Designing a nanobody against excinuclease ABC subunit C

The target, excinuclease ABC subunit C from Sphingomonadaceae (possibly a single domain of it): MKRAYLYIMTNKPFGTLYIGMTNTLPARIFQHKNGTGSDFCRKNGLDRLVYIEEYSSPHEAIRREKAMKAWKRRWKTDLIIKANPGWRDLWDDLNA

The starting nanobody: QVQLQESGGGLEQPGGSLRLSCATSGVTFIPLDTGWYRQAPGKQRELVATFNSGGAIDYADFVEGRFTISRDNAKNTVYLQMNGLRPEDTAVYYCHALALTPGHPFAIAYWGQGTQVTVSS

Predicted structure:
């Protein structure tokens, strides 16, 4: 079964946001945390996973990623606050 | 489980109107994004209109002011008012919700069964 994930990385609550998608969520987040993911995450220290959406196909996740990148910042932060009001790093929840 | 039930589809003449409804039931539901997509025969499913989590509305360009999304939070229902219908609006229309459910650390996308809208040529 192939799952796809849209996720948001940040450096701190209300910090810089990076939106990505992947079908291998733990591996991709590990890359970001170790500086071998995106250059943007590495350069900006975006090592905190604060938001995740699960989809049943990569096409749906890609569509969502494109739409969300065009969103106002306030809409993105409002989404995170509703889902994760403490801006907790969700990395440990993935590996539980 | 979150359940989405669409209604209001049917056959209409060009220039006519339909109102689609999507009722949400079954769980503690924290809606993040809700809205409507459509899929015409032989085409990919495409966005029609959504509410985002902050209440802002996003319409696809092809809507051209003809459709209006609305919601009644007391009824947990989202509506799509479709006016000025054209034959190219013929499609199955799907309700979509992105929501948090208890026990999950992340949001999950839910889809309704779809409702057929047919506009005669």
């Amino acid at each position: 079964m192939k799952r796809a994930y849209l996720y948001i990385m940040t450096n701190k609550p209300f910090g810089t946001l990076y939106i990505g998608m992947t079908n291998t969520l733990p591996a991709r987040i590990f890359q970001h945390k170790n500086g071998t993911g995106s250059d943007f995450c590495r350069k900006n220290g975006l090592d905190r996973l604060v938001y995740i959406e699960e989809y049943s196909s990569p096409h749906e996740a890609i569509r969502r990623e494109k739409a969300m990148k065009a969103w106002k910042r306030r809409w993105k932060t409002d989404l995170i606050i509703k889902a994760n009001p403490g801006w907790r790093d969700l990395w440990d929840d993935l590996n539980a | 489980q979150v359940q989405l039930q669409e209604s209001g589809g049917g056959l209409e003449q060009p220039g006519g109107s339909l109102r689609l409804s999507c009722a949400t039931s079954g769980v503690t539901f924290i809606p993040l994004d809700t809205g409507w997509y459509r899929q015409a025969p032989g085409k990919q499913r495409e966005l029609v209109a959504t509410f985002n989590s902050g209440g802002a509305i996003d319409y696809a360009d092809f809507v051209e002011g003809r459709f209006t999304i609305s919601r009644d939070n007391a009824k947990n229902t989202v509506y799509l008012q479709m006016n000025g219908l054209r034959p190219e609006d013929t499609a199955v229309y799907y309700c979509h919700a992105l929501a948090l459910t208890p026990g999950h650390p992340f949001a999950i996308a839910y889809w309704g069964q779809g409702t057929q809208v047919t506009v005669s040529s």

The site combines a strand carrying target Y51, I52, E53 and E54 with helical residues including R64, D78, L79, K82, A83 and D93. The binder's CDR3 runs along the strand, while CDR1 and CDR2 mainly meet the helices. Residues are numbered sequentially along each chain, not by an antibody scheme. All structures and outcomes here are computed, and none has been checked by experiment. Each design adds one mutation to the running best, which at first is the starting nanobody.

Q: Binder F106, in CDR3, rests against target I52 and E54. What does F106R do?

A: The design is predicted to bind worse, and its placement on the target is uncertain. Arginine might seem a partner for E54, but losing a flat ring beside the hydrophobic I52 probably matters more.

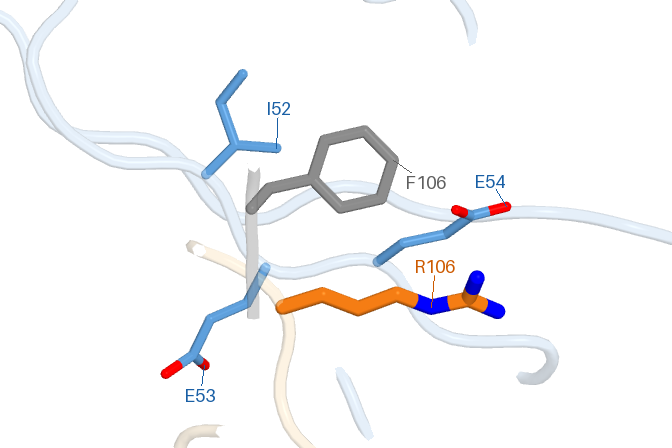
F106R near target I52, E53 and E54, with the old side chain gray, the new one orange and target residues blue. Only one of the repeated predictions is pictured each time, with dashes for its possible hydrogen bonds; the text goes by what most predictions agree on, which may be fewer bonds.

Q: Binder I108, also in CDR3, only grazes target E54. What about I108R?

A: Predicted binding is better. R108 lies along E54 and forms a salt bridge with it, so a long, positive side chain appears to use a charge that isoleucine could not. In CDR1, the backbone of binder P31 gains a hydrogen bond to target K82, and binder L32 reaches target A83. I108R joins the running best.

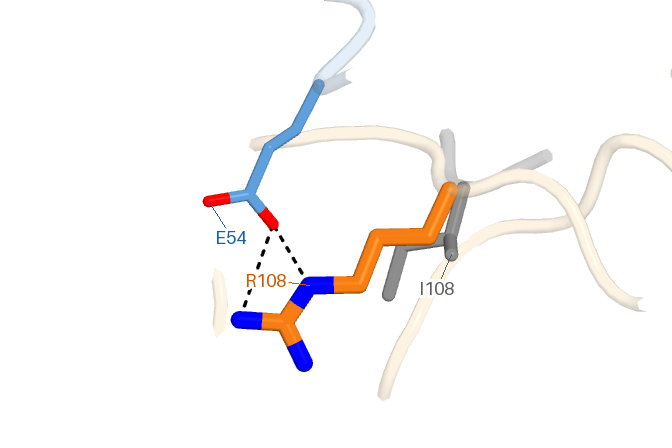
I108R beside target E54.

Q: Binder L32 now sits among target Y51, L79, K82 and A83. How does L32H fare?

A: It is predicted to bind worse. Histidine keeps only the contact with K82, and binder P31 loses its hydrogen bond. New contacts from binder Y37 to target R63 and from binder S53 to the target W75 backbone apparently do not compensate. A polar ring probably fits this largely hydrophobic patch less well than leucine.

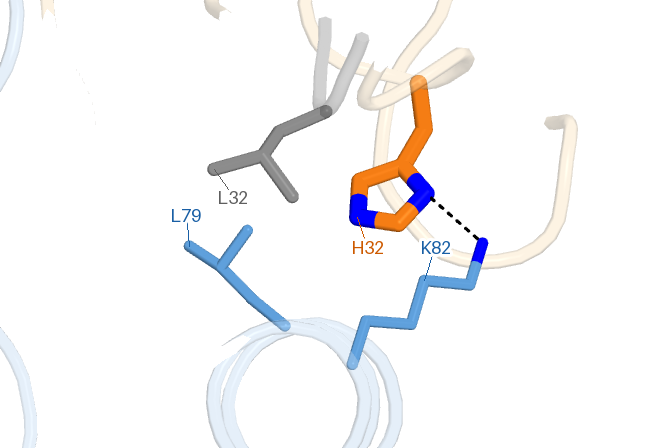
L32H with target L79 and K82, the old binder laid onto the new pose.

Q: In CDR2, binder S53 touches target L79 and K82 and hydrogen-bonds to the L79 backbone. What follows from S53R?

A: The prediction is for worse binding, with no reliable binding arrangement. Arginine may be too large for this spot, and it would bring a positive charge near K82.

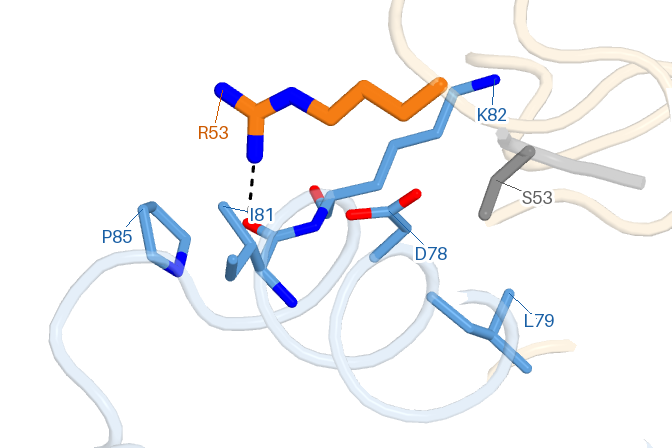
S53R with target D78, L79, I81, K82 and P85.

Q: Binder D33, in CDR1, forms a salt bridge with target R64. What happens with D33Y?

A: This design is predicted to bind far worse, and the nanobody cannot be placed with confidence. Tyrosine has no negative charge to offer R64, which likely removes an anchor.

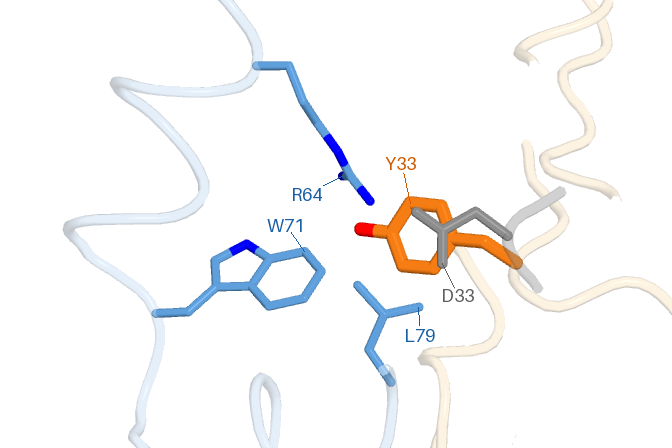
D33Y with target R64, W71 and L79.

Q: Binder L98, in CDR3, leans on target E53. What is the effect of L98F?

A: Much worse binding is predicted, and the modelled complex is too uncertain to read contacts from. Phenylalanine is hydrophobic like leucine, so its broad, rigid ring is the likely difficulty.

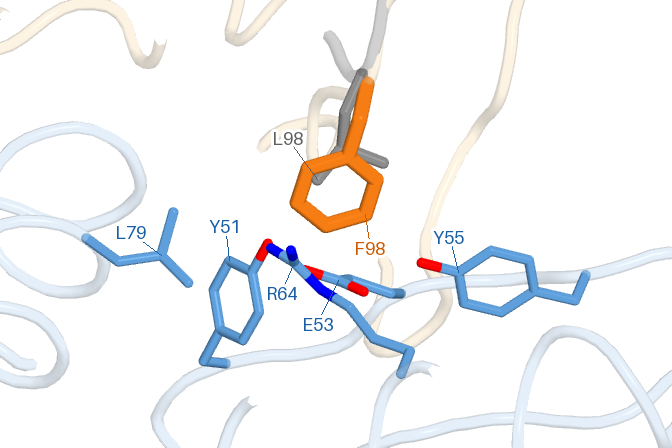
L98F with target Y51, E53, Y55, R64 and L79, the variant laid onto the earlier design's pose.

Q: Back at binder D33 and its salt bridge to target R64, what does D33E do?

A: It is predicted to bind far better. The salt bridge remains, and binder P105 gains contact with target I52, while binder L32 leaves target Y51 and binder S53 loses its hydrogen bond to target L79. These contacts alone do not explain so large a gain. Glutamate's extra methylene may let the charges pair with less strain. The running best now carries D33E and I108R.

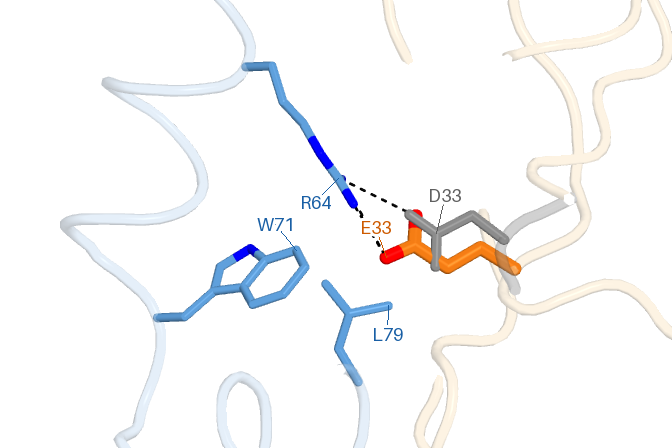
D33E with target R64, W71 and L79.

Q: Binder G54, in CDR2, just brushes target D78. How does G54D turn out?

A: Predicted binding becomes much worse. The new aspartate presses against D78, and binder S53 loses contact with target K82. Repulsion between neighboring negative charges is the likely cause, perhaps with crowding where glycine had no side chain.

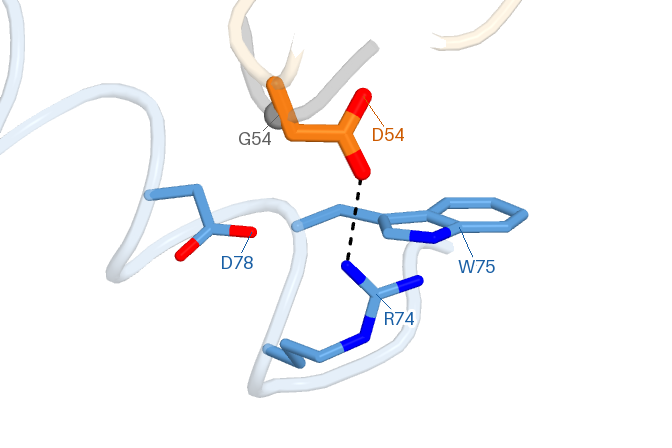
G54D with target R74, W75 and D78.

Q: Binder A107, in CDR3, makes backbone-to-backbone hydrogen bonds with target I52 and E54. What comes of A107V?

A: The design is predicted to bind far worse. Yet the hydrogen bonds persist, valine adds contacts with target Y51 and E53, and binder A109 meets target Y55. The contacts leave the loss unexplained, though a branched side chain may be cramped where the backbones pair so closely.

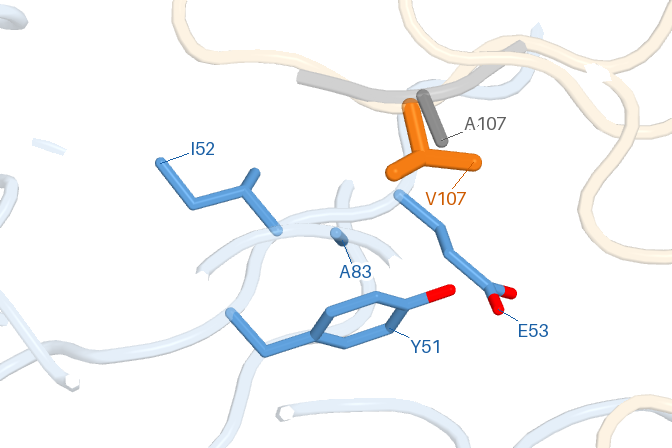
A107V with target Y51, I52, E53 and A83.

Q: Binder L32 nestles against target L79, K82 and A83. What if it becomes its isomer, in L32I?

A: Far worse binding is predicted. Isoleucine only skims target Y51, L79 and K82, and the contacts from binder S53 to target K82 and from binder P105 to target I52 disappear. Branching nearer the backbone seems to keep it from filling the patch as leucine does.

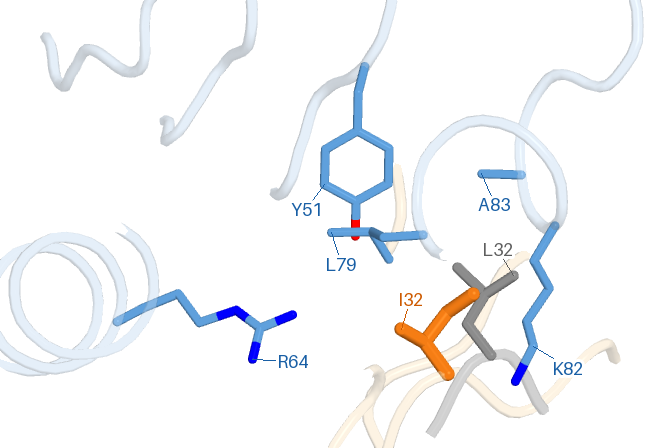
L32I with target Y51, R64, L79, K82 and A83.

Q: And L32Y, replacing the same leucine against target L79, K82 and A83?

A: It too is predicted to bind far worse. Tyrosine reaches the same residues, and binder S53 regains its hydrogen bond to the target L79 backbone. However, binder P31 loses its bond to K82 and binder L100 leaves A83. The larger ring may displace its neighbors, again suggesting that leucine's shape matters.

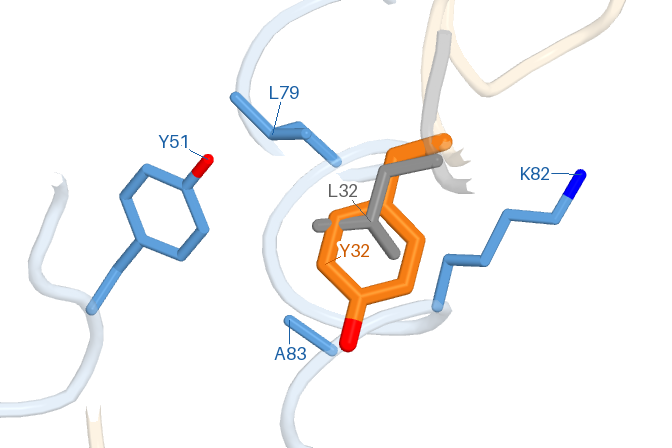
L32Y with target Y51, L79, K82 and A83.

Q: Returning to binder F106, against target I52 and E54, what does F106Y do?

A: Predicted binding is about the same. Tyrosine keeps those contacts, so the ring appears to do the work, with little added by the hydroxyl. The running best keeps F106.

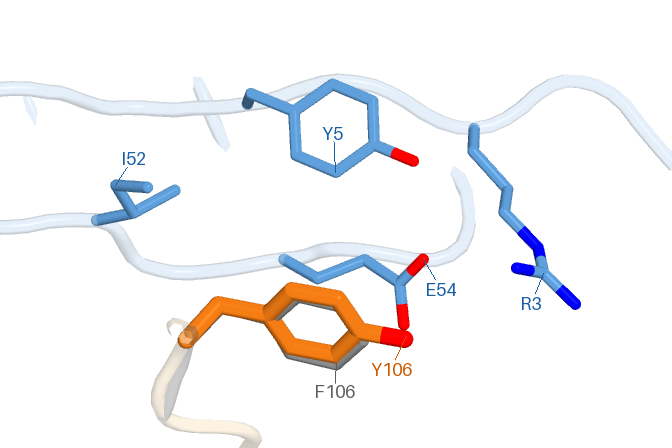
F106Y with target R3, Y5, I52 and E54.

Q: Binder L98 still rests on target E53. How does L98Y compare?

A: It is predicted to bind much worse. Tyrosine touches target E53, Y55 and R64 and hydrogen-bonds to Y55, while binder E33 gains contact with target W71. The added contacts do not account for the result. As with phenylalanine, a ring may crowd this space, possibly disturbing R64, the partner of binder E33.

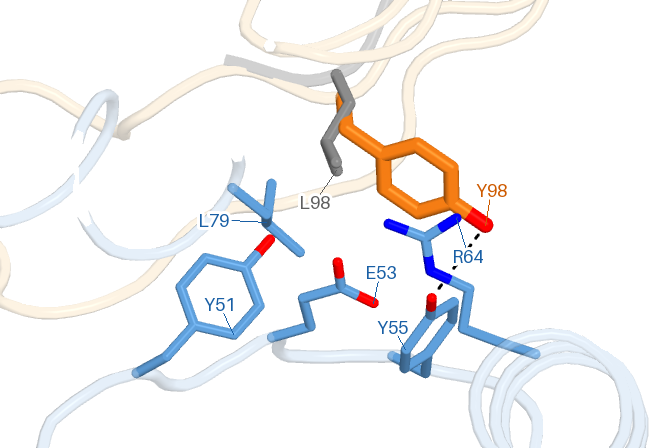
L98Y with target Y51, E53, Y55, R64 and L79.

Q: What about L98M, at that same contact with target E53?

A: The design is predicted to bind about equally well. Methionine keeps the E53 contact, and binder L32, E33 and S53 pick up target Y51, W71 and D78, respectively. A flexible chain of roughly leucine's size seems to fit where rings do not. The running best retains L98.

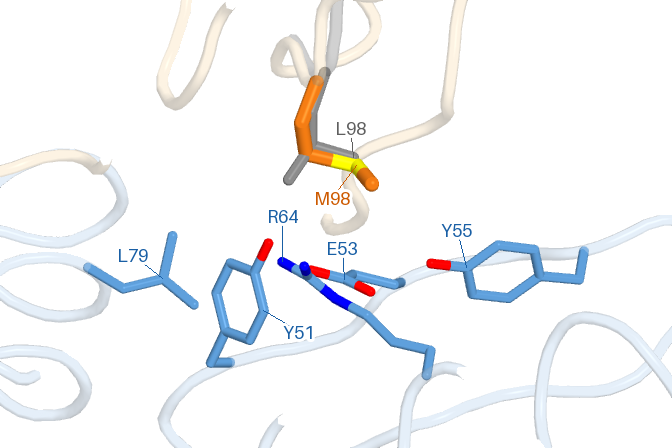
L98M with target Y51, E53, Y55, R64 and L79.

Q: Binder S53 lies against target L79 and K82. What results from S53F?

A: Binding is predicted to be far worse. The ring keeps those contacts and adds target D78, and binder A107 meets target E53. But binder P31 loses its hydrogen bond to K82, and binder P105 leaves target I52. The bulk probably shifts the nanobody on the site.

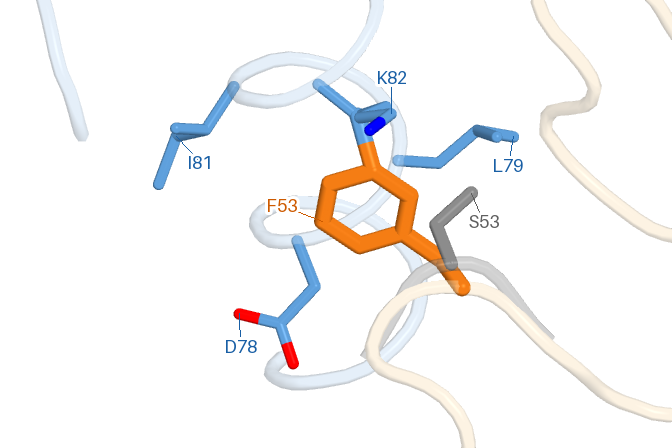
S53F with target D78, L79, I81 and K82.

Q: Binder P105, in CDR3, touches target I52 and D93. What does P105A change?

A: The design is predicted to bind worse. Alanine keeps D93 but misses I52, although binder L32 and A107 gain target Y51 and E53, respectively. Proline probably supplies both hydrophobic contact and stiffness to the loop.

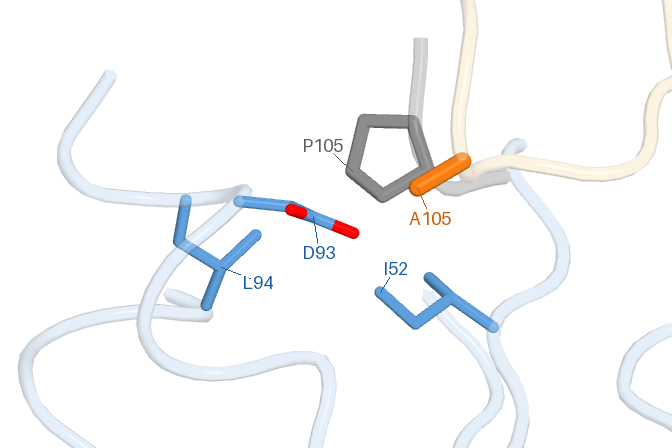
P105A with target I52, D93 and L94.

Q: Binder L100, in CDR3, sits against target A83. What happens with L100I?

A: Worse binding is predicted. Isoleucine still touches A83, and binder L32 and A107 again gain target Y51 and E53, but binder P105 loses target I52. The altered branching may nudge the loop, though the contacts give no clear cause.

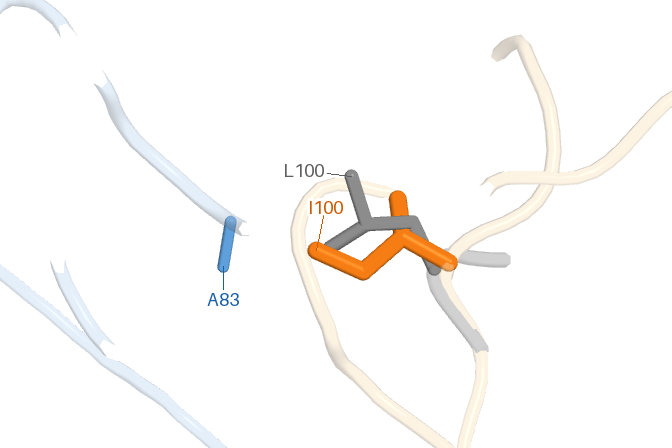
L100I beside target A83.

Q: At binder S53, next to target L79 and K82, how does S53N do?

A: It is predicted to bind far worse. Asparagine holds on to K82 but loses L79. Taken with arginine and phenylalanine, this suggests that even a modest increase over serine's size fits poorly.

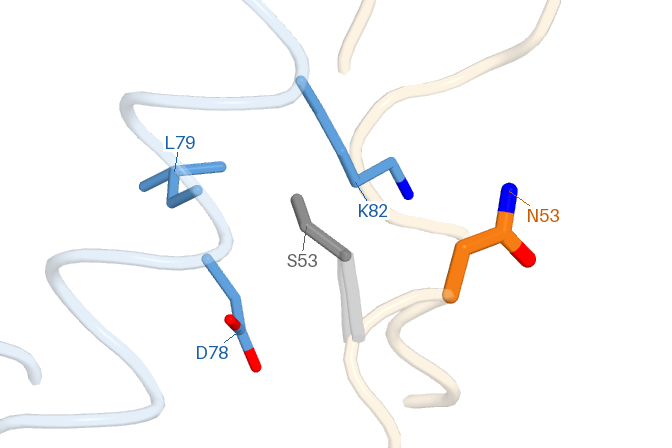
S53N with target D78, L79 and K82.

Q: Binder E33 forms the salt bridge with target R64. What is the outcome of E33W?

A: Predicted binding is far worse, and no dependable model of the complex emerges. Like tyrosine, tryptophan replaces the charge with a large ring, which supports the idea that R64 needs an acidic partner.

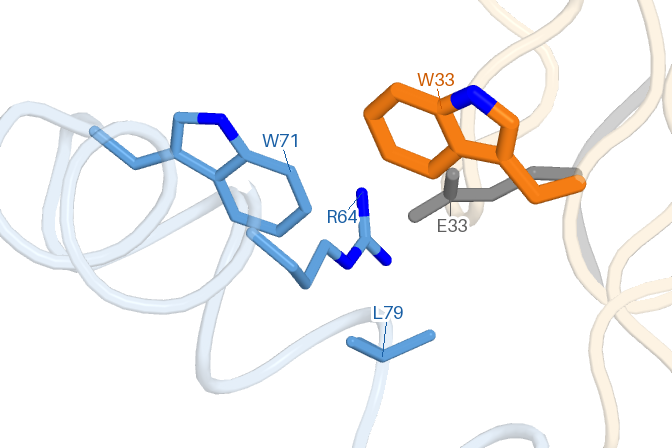
E33W with target R64, W71 and L79.

The best design overall carries D33E and I108R. It is predicted to bind far better than the starting nanobody, and its interface is modelled with confidence.

Its sequence is: QVQLQESGGGLEQPGGSLRLSCATSGVTFIPLETGWYRQAPGKQRELVATFNSGGAIDYADFVEGRFTISRDNAKNTVYLQMNGLRPEDTAVYYCHALALTPGHPFARAYWGQGTQVTVSS

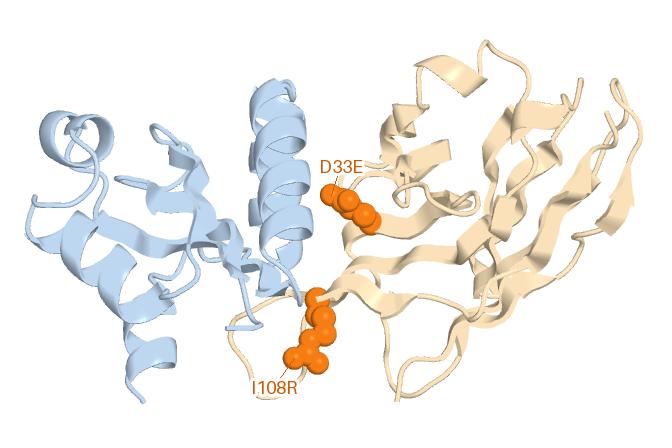
The whole final complex, with the target pale blue, the binder pale orange and the side chains that differ from the start as orange spheres.

For this target, the predictions favor salt bridges from a glutamate at binder position 33 to target R64, and from an arginine at binder 108 to target E54, even though that arginine lies near the positive target R3. Along the target strand, they favor alanine at binder 107, whose backbone pairs with I52 and E54, phenylalanine or tyrosine at 106, proline at 105, and leucine or methionine at 98. Against the helix bearing target L79, K82 and A83, they favor leucine at binder 32 and 100 and a small serine at 53, with the backbone of binder P31 bonded to K82.

They disfavor rings at binder 32, 33, 53 and 98, branching close to the backbone at 32, 100 and 107, arginine at 53 or 106, and an acid at binder 54 facing target D78. Matched charges and well-fitting shapes appear to count for more here than extra contacts from larger side chains.